User: The target is a cyanobacterial nitrate reductase, possibly a single domain of it, and the binder is a nanobody.

Target sequence: MDFFSRTNLKADSAKVKQIKTWLTETLSLDETVTISLNQLTCHEPGCPPIETAIVIMEEAPKQYKIHKSIAEIERTDIEQLIEQ

Starting nanobody: QVQLQESGGGLVQPGSSLRLSCAASGFTFDDYAMHWVRQAPGKGPEWVSIILPDGSKTNYATSVKGRFSISRDNPSKTLYLQMNSLRPEDSAVYYCARADDYDPGTPVYVNSSDYRGQGTQVTVSS

A model of the two together, with the target as the first chain:
């Protein structure tokens, strides 16, 4: 029996764990560092489509943007964050 | 059922301050990180700020850092955004949003638009 409805989840938990792993490896983060993934979607006409804002909550917090939904992020997207 | 209700917006002049509130119900507020997100007309949504469940850490978008302050009062299930030195580019509908945790032992907070309120309008014009 499933006591928690999975219909309320938007991002695959396996993908989120992959992104966490890719970020910690690429940015050399401590495993205890808090990471926030913010999928920003717009349903209004004329809006930019979808992007993910990534916040690394260290003493000097760092922010990144990837112009993809969380589900579409791949390792290469994360690796490219080092370059800009 | 998760419910979030923003209030405190208005029409103000540049340099003014406003305090936004977000009343939460239908979930254990204390267990979740919370966000503020804003959306100006004709633009995509913009993440503004995050606060951890116990209030121990906060973070802000570069465009508002030093001017905005996020806080929470867990006993009253209320999230706040203090906005100082308001600028015309801060004009937007402001939404509070609940973050979901996918890995409690290694915290990664995920914000999706499914857990946000109806918004409160902030308009800054001279």
């Amino acid at each position: 029996m499933d006591f928690f409805s999975r219909t309320n989840l938007k991002a695959d938990s396996a993908k989120v764990k992959q992104i966490k792993t890719w970020l910690t490896e690429t940015l050399s983060l401590d495993e205890t560092v808090t990471i926030s993934l913010n999928q920003l979607t717009c349903h209004e006409p004329g809006c930019p489509p979808i992007e993910t804002a990534i916040v690394i909550m260290e003493e000097a917090p760092k922010q990144y943007k990837i112009h993809k939904s969380i589900a579409e992020i791949e390792r290469t997207d994360i690796e490219q964050l080092i370059e800009q | 059922q998760v419910q979030l209700q923003e209030s405190g917006g208005g029409l103000v002049q540049p340099g003014s301050s406003l305090r936004l509130s977000c009343a939460a119900s239908g979930f254990t507020f204390d267990d979740y990180a919370m966000h503020w997100v804003r959306q100006a007309p004709g633009k995509g949504p913009e993440w503004v700020s995050i606060i951890l469940p116990d209030g121990s850490k906060t973070n802000y978008a570069t465009s508002v850092k030093g001017r905005f302050s996020i806080s929470r009062d867990n006993p009253s299930k209320t999230l706040y955004l203090q906005m100082n030195s308001l600028r015309p580019e801060d004009s937007a509908v402001y939404y509070c949003a609940r973050a979901d945790d996918y890995d409690p032992g290694t915290p990664v907070y995920v914000n999706s638009s499914d857990y946000r309120g109806q918004g409160t309008q902030v308009t800054v014009s001279s």

Where is the site?

Model: It centres on the target strand from I35 to C42, flanked by a helix carrying S13, V16 and K20 and a patch around V55, M57 and P61. The nanobody's CDR3 pairs with the strand, and CDR2 covers the patch. All structures and binding effects here are computed, not measured. Numbering is sequential along each chain, not by an antibody scheme.

User: With the start as the reference, what do P107R and V108I in CDR3 do?

Model: Predicted binding is improved, and this mutant becomes the reference. P107 rests against target T34 and makes a backbone hydrogen bond with I35, whereas arginine only grazes that stretch and K20. I108 keeps valine's contacts with target V16, K20 and L37 and adds I35. Elsewhere, binder D103 gains a hydrogen bond to target S13. This comparison alone cannot say which substitution helps.

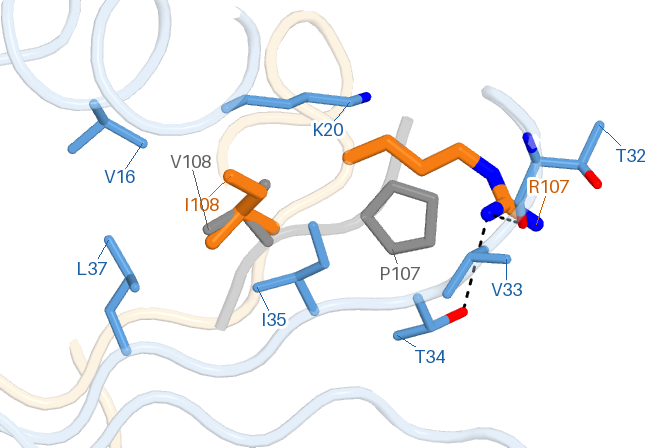
P107R and V108I near target V16, K20, T34 and I35, with old side chains gray, new ones orange and target residues blue. These views use one predicted model apiece and draw its polar contacts as dashes; the description keeps to bonds found in a majority of the models.

User: What about R107V?

Model: Computed binding goes down. Valine settles against target K20, but the pose shifts, and binder V37 and D103 lose their contacts with target L40 and S13. A long polar side chain may suit this loosely held position better than a short branched one.

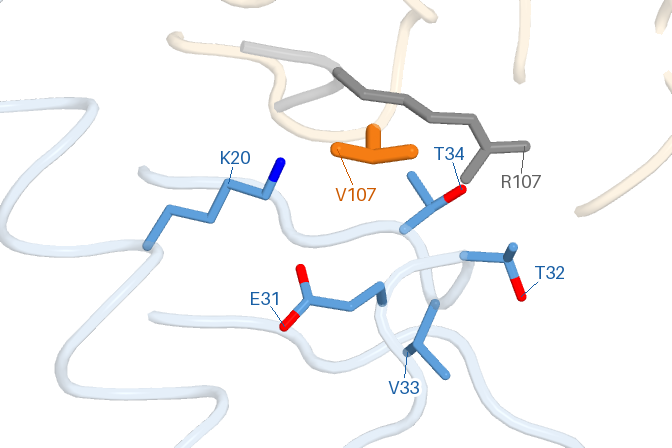
R107V beside target K20 and E31 to T34.

User: And D100S with R107W, both in CDR3?

Model: The pair reduces predicted binding. Position 100 stays peripheral, moving from target K10 and A11 toward N8 and L9. Tryptophan lies against target T32 and pairs its backbone with I35, but the nanobody shifts and loses hydrogen bonds to S13 and S36. Either the added bulk or the lost charge could be responsible.

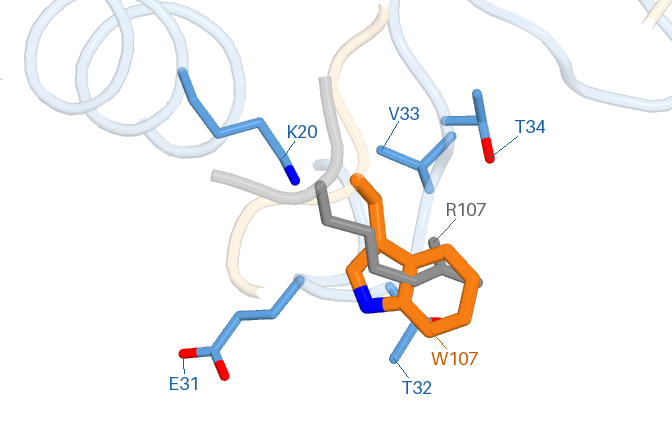
R107W with target K20, T32, V33 and T34.

User: How does S112T in CDR3 fare?

Model: Predicted binding is essentially unchanged, so the reference keeps serine. S112 only skims target L9 to A11, Q39 and I70. Threonine, a methyl group larger, sits more firmly against Q39, to no evident benefit.

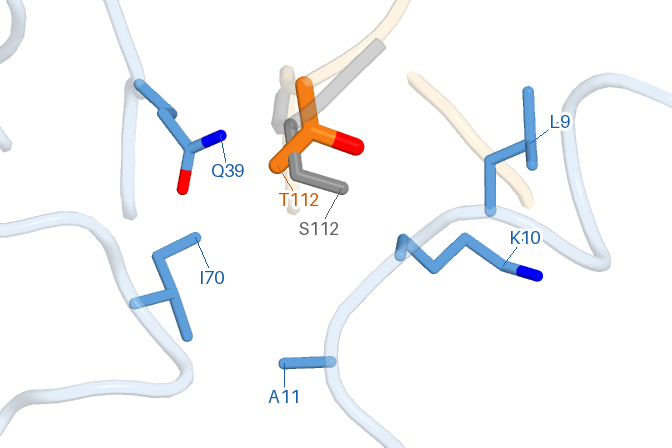
S112T among target L9, K10, A11, Q39 and I70.

User: What happens with Y109R and V110L?

Model: Computed binding goes down sharply. In the reference, Y109 lies over target T34 and S36 and pairs its backbone with I35 and L37, while V110 touches V16. Neither new residue holds a lasting contact, and the pose changes. Together they appear to disrupt CDR3's pairing with the strand.

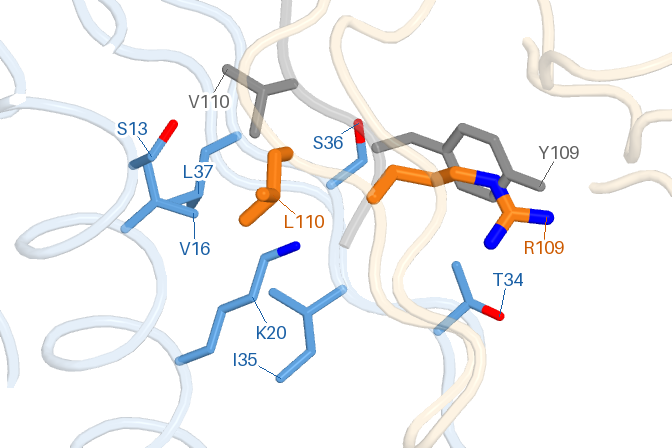
Y109R and V110L with target V16 and T34 to L37.

User: What does D100Q do alone?

Model: It reduces predicted binding. Aspartate brushes target K10 and A11, and glutamine only K10. Further along the loop, binder D103, T106 and I108 lose contacts with target S13, V16 and I35, respectively. The negative charge may be useful near the lysine, or aspartate may help shape CDR3.

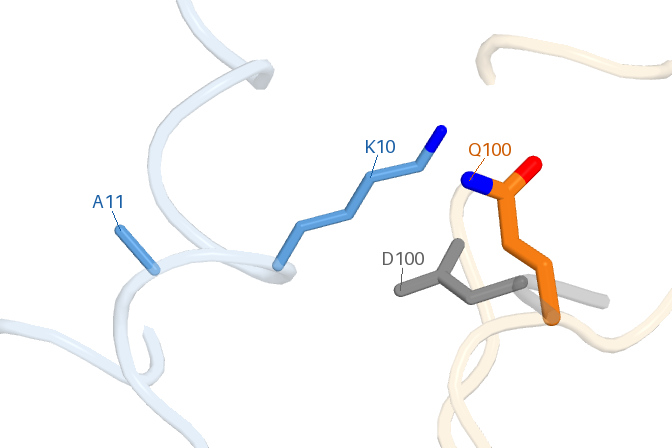
D100Q near target K10 and A11.

User: And removing the hydroxyl with Y109F?

Model: Computed binding goes down. Phenylalanine still covers target T34 and S36 and pairs with I35 and L37, but the hydrogen bond from its backbone to S36 disappears, as do the helix contacts of binder D103 and T106. Since that bond does not involve the hydroxyl, the effect may be indirect, through how the loop sits.

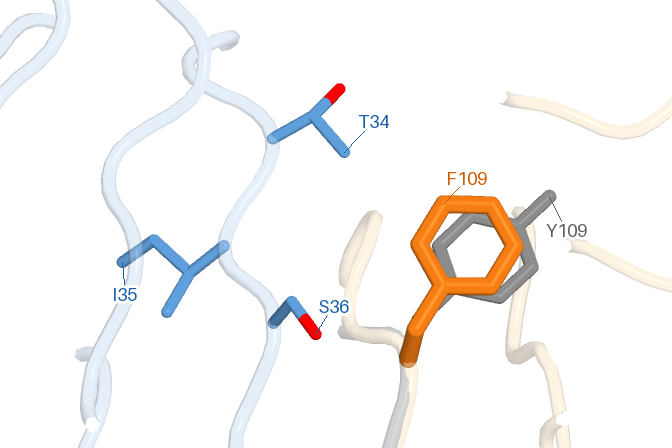
Y109F against target T34, I35 and S36.

User: What about I108V, which restores the starting residue?

Model: Predicted binding is improved, making this the reference. Valine reaches the same target residues as isoleucine, V16, K20, I35 and L37, so the smaller side chain seems sufficient between helix and strand. This mutant differs from the start only by P107R, which credits that substitution with the earlier gain, although arginine's faint contacts do not explain it.

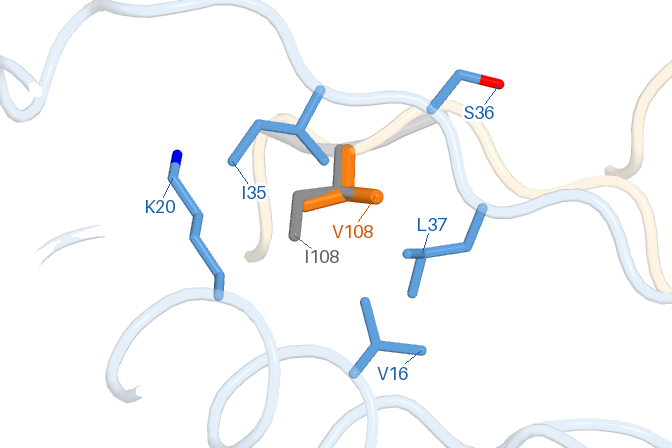
I108V among target V16, K20, I35 and L37.

User: How does S113L in CDR3 compare?

Model: Predicted binding is reduced. Serine has no stable target contact here, while leucine meets N38 and L40 and pairs its backbone with Q39. However, binder H35 in CDR1 loses its hydrogen bond to target N38, and D103 its bond to target S13. Accommodating leucine apparently costs more than it returns.

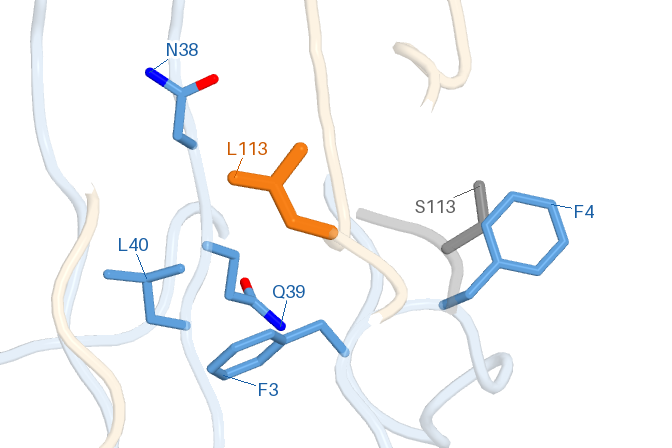
S113L near target N38, Q39 and L40, with the old binder laid onto the new pose.

User: What about N59Q in CDR2 together with R107K?

Model: Computed binding stays about level, and neither is kept. Glutamine covers target V55, M57 and P61 as asparagine does, without the hydrogen bond to the I56 backbone. Lysine, like arginine, hovers near target K20 and I35. Both substitutions conserve side-chain chemistry, which fits the result.

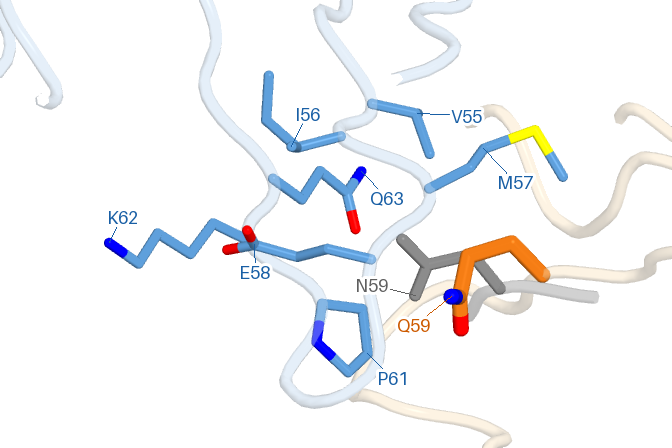
N59Q beside target V55, I56, M57 and P61.

User: And N111I with D114A in CDR3?

Model: Computed binding goes down. I111 retains the backbone pairing with target L37 and Q39, but its side chain leaves N38 for F4. A114 also meets F4, where aspartate only grazes target H43. Binder H35 loses its bond to N38, suggesting that new hydrophobic contacts replace the polar ones poorly, though the substitutions are not separated.

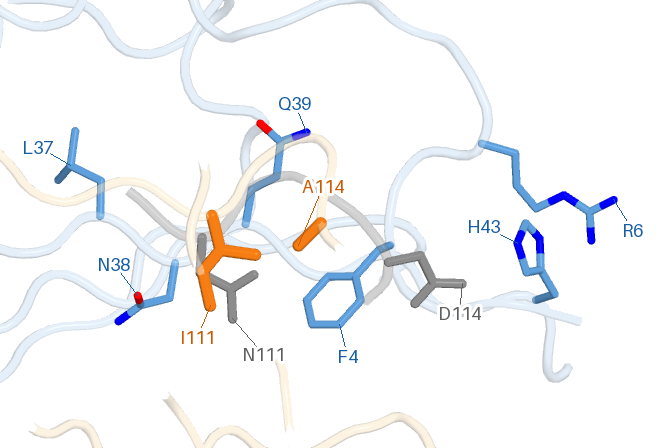
N111I and D114A with target F4, N38, Q39 and H43.

User: What does G105W do in CDR3?

Model: It leaves predicted binding about the same, so glycine stays. Glycine scarcely reaches target K17, whereas tryptophan lies along S13, A14 and K17 and hydrogen-bonds to K17 through its backbone. Binder T106 meanwhile loses its hold on target K17 and K20, so gains and losses may cancel.

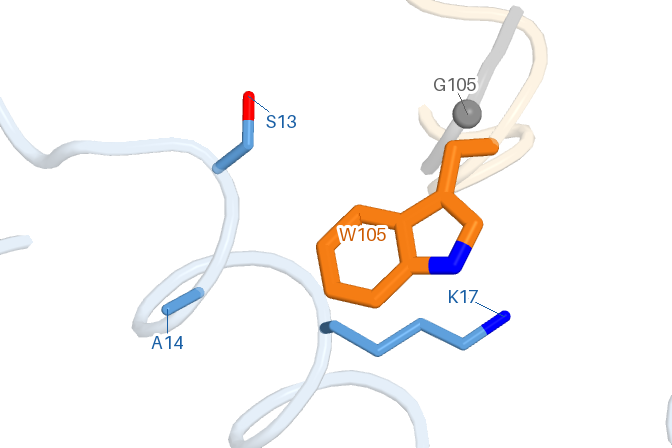
G105W alongside target S13, A14 and K17.

User: How about T106Q with V108L?

Model: Predicted binding is greatly reduced. Glutamine keeps the backbone hydrogen bond to target K20 but gives up threonine's packing against S13, V16 and K17. Leucine loses valine's contact with target L37, and binder Y109 loses its bond to target S36. Compact side chains that branch near the backbone may fit best here, though either substitution could dominate.

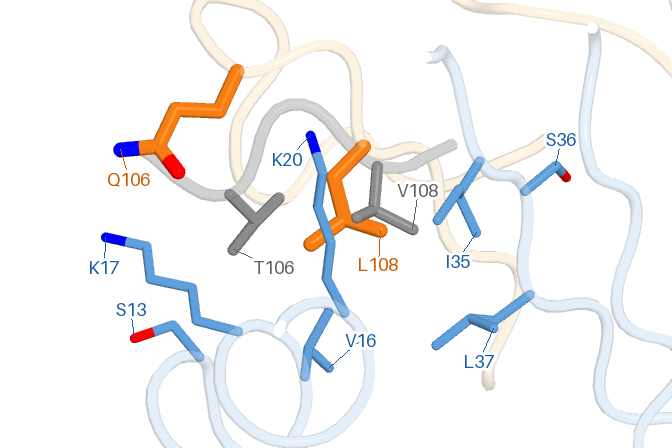
T106Q and V108L with target S13, V16, K17, K20 and L37.

User: And V108W with D114A?

Model: Computed binding goes down a long way. Tryptophan contacts the same target residues as valine, and position 114 trades a glancing contact with target H43 for packing against L9. Binder T106 lets go of target S13, and Y109 loses its bond to target S36. Crowding by the large ring is plausible, but removing the aspartate may also contribute.

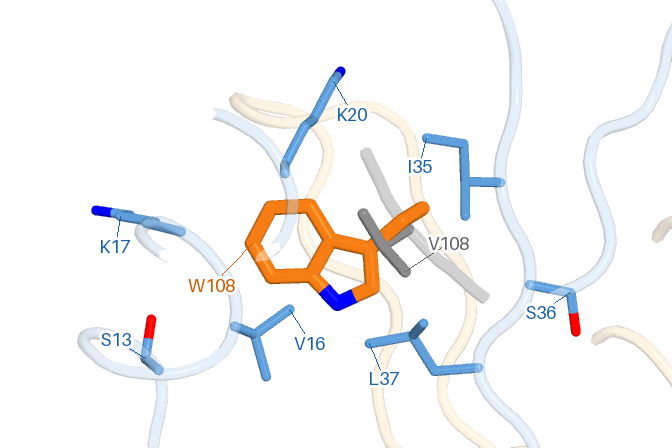
V108W among target V16, K20, I35 and L37.

User: What does N59F do?

Model: Computed binding goes up, and this mutant becomes the reference. Phenylalanine gives up asparagine's contact with target V55 and its bond to the I56 backbone, but stays against M57 and P61. Those nonpolar side chains probably suit an aromatic ring better than an amide. In CDR3, R107 and S113 also gain hydrogen bonds to the target backbone at I35 and Q39.

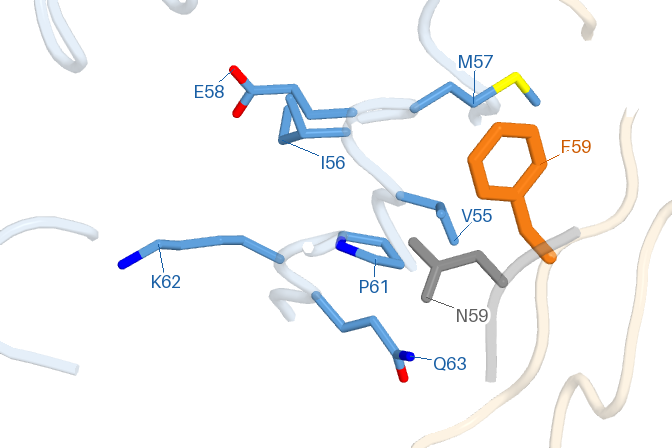
N59F beside target V55, I56, M57 and P61.

User: What about Y109L with V110I?

Model: This mutant shows a large reduction in predicted binding. Y109 in the current reference rests on target T34 and M57. Leucine keeps the backbone pairing but contacts F4 and S36 instead, while I110 meets target V16 as valine does. The pose moves, and hydrogen bonds to target N38 and S13 vanish. Loss of the ring is a likely contributor, though it is not isolated.

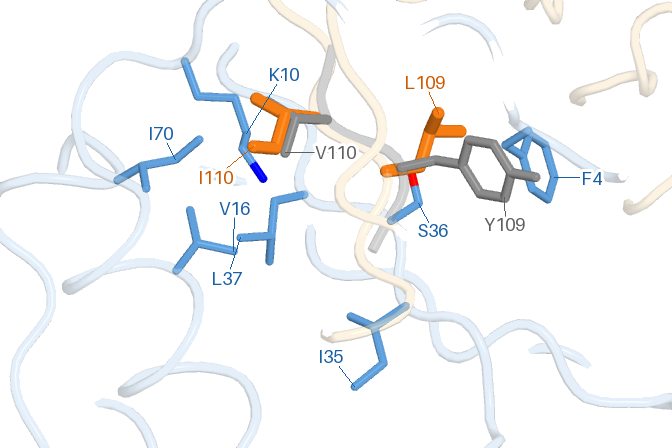
Y109L and V110I with target F4, V16, I35, S36 and L37.

User: And Y109E by itself?

Model: Computed binding goes down steeply. Glutamate still pairs with target I35 and L37 and hydrogen-bonds to S36, but no longer covers T34 and M57. The nanobody shifts, and its H35 and W47 lose their contacts with target N38. Backbone pairing alone thus seems insufficient, with tyrosine's broad side chain helping to set the pose.

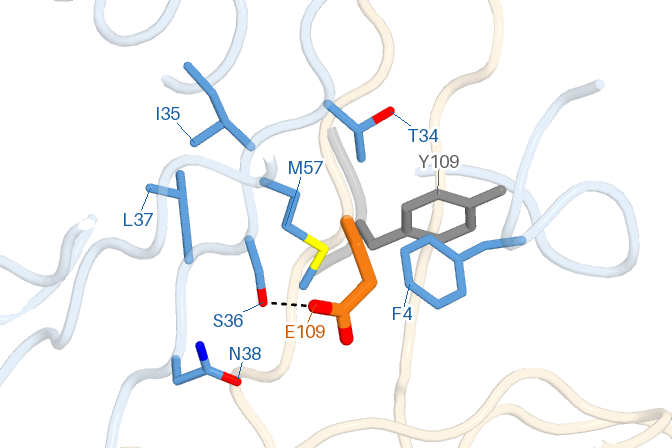
Y109E with target T34 to N38 and M57.

User: What do R107L and Y109N do together?

Model: They strongly reduce predicted binding. L107 takes over tyrosine's place, against target T34 and M57 and paired with I35 and L37, while N109 moves along to pair with L37 and Q39. CDR3 has slipped by two residues along the strand, and it loses contacts with target S13 and K20. A hydrophobic residue at 107 may encourage this slip when 109 is small and polar.

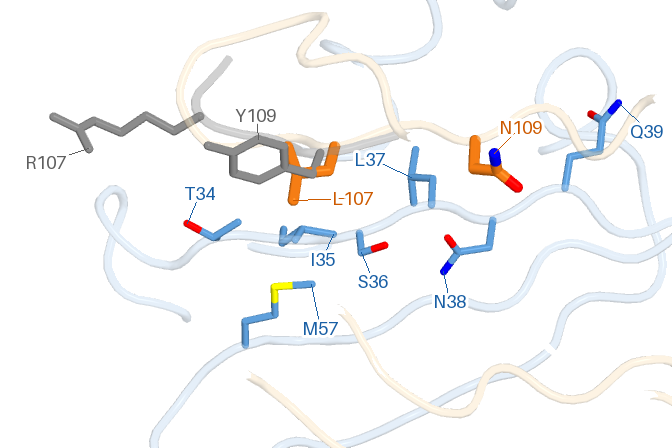
R107L and Y109N along target T34 to Q39 and M57, with the old binder laid onto the new pose.

User: Which variant ranks highest overall?

Model: The one carrying N59F and P107R, with the starting valine at 108. Its predicted binding is greatly improved over the start, and its interface is modelled with confidence.

Its sequence: QVQLQESGGGLVQPGSSLRLSCAASGFTFDDYAMHWVRQAPGKGPEWVSIILPDGSKTFYATSVKGRFSISRDNPSKTLYLQMNSLRPEDSAVYYCARADDYDPGTRVYVNSSDYRGQGTQVTVSS

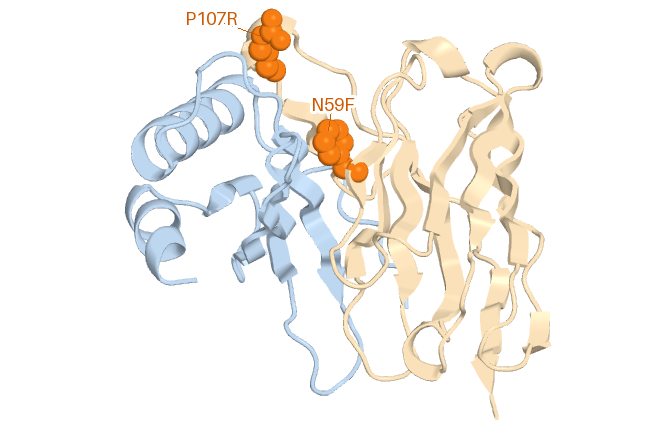
The whole final complex, with the target pale blue, the binder pale orange and the side chains of F59 and R107 as orange spheres.

User: So what does this target want from a binder?

Model: The predictions favor a CDR3 whose backbone at 107, 109 and 111 pairs with target I35, L37 and Q39. Tyrosine is preferred at 109, where it covers target T34 and M57, and even phenylalanine falls short. Arginine is favored over proline or valine at 107, and lysine appears tolerated. Facing the helix around target V16, the best variant has compact T106, V108 and V110, with valine ahead of isoleucine at 108.

They also favor phenylalanine at binder position 59 against target M57 and P61, aspartate at 100, serine at 113, and keeping binder H35 and N111 beside target N38. Tryptophan at 105 and threonine at 112 make little difference.

The things to avoid are nonaromatic residues at 109, extra bulk at 108, and new hydrophobic contacts that displace existing hydrogen bonds. In these models, a side chain that touches more of the target often brings no benefit when its neighbors lose their hold.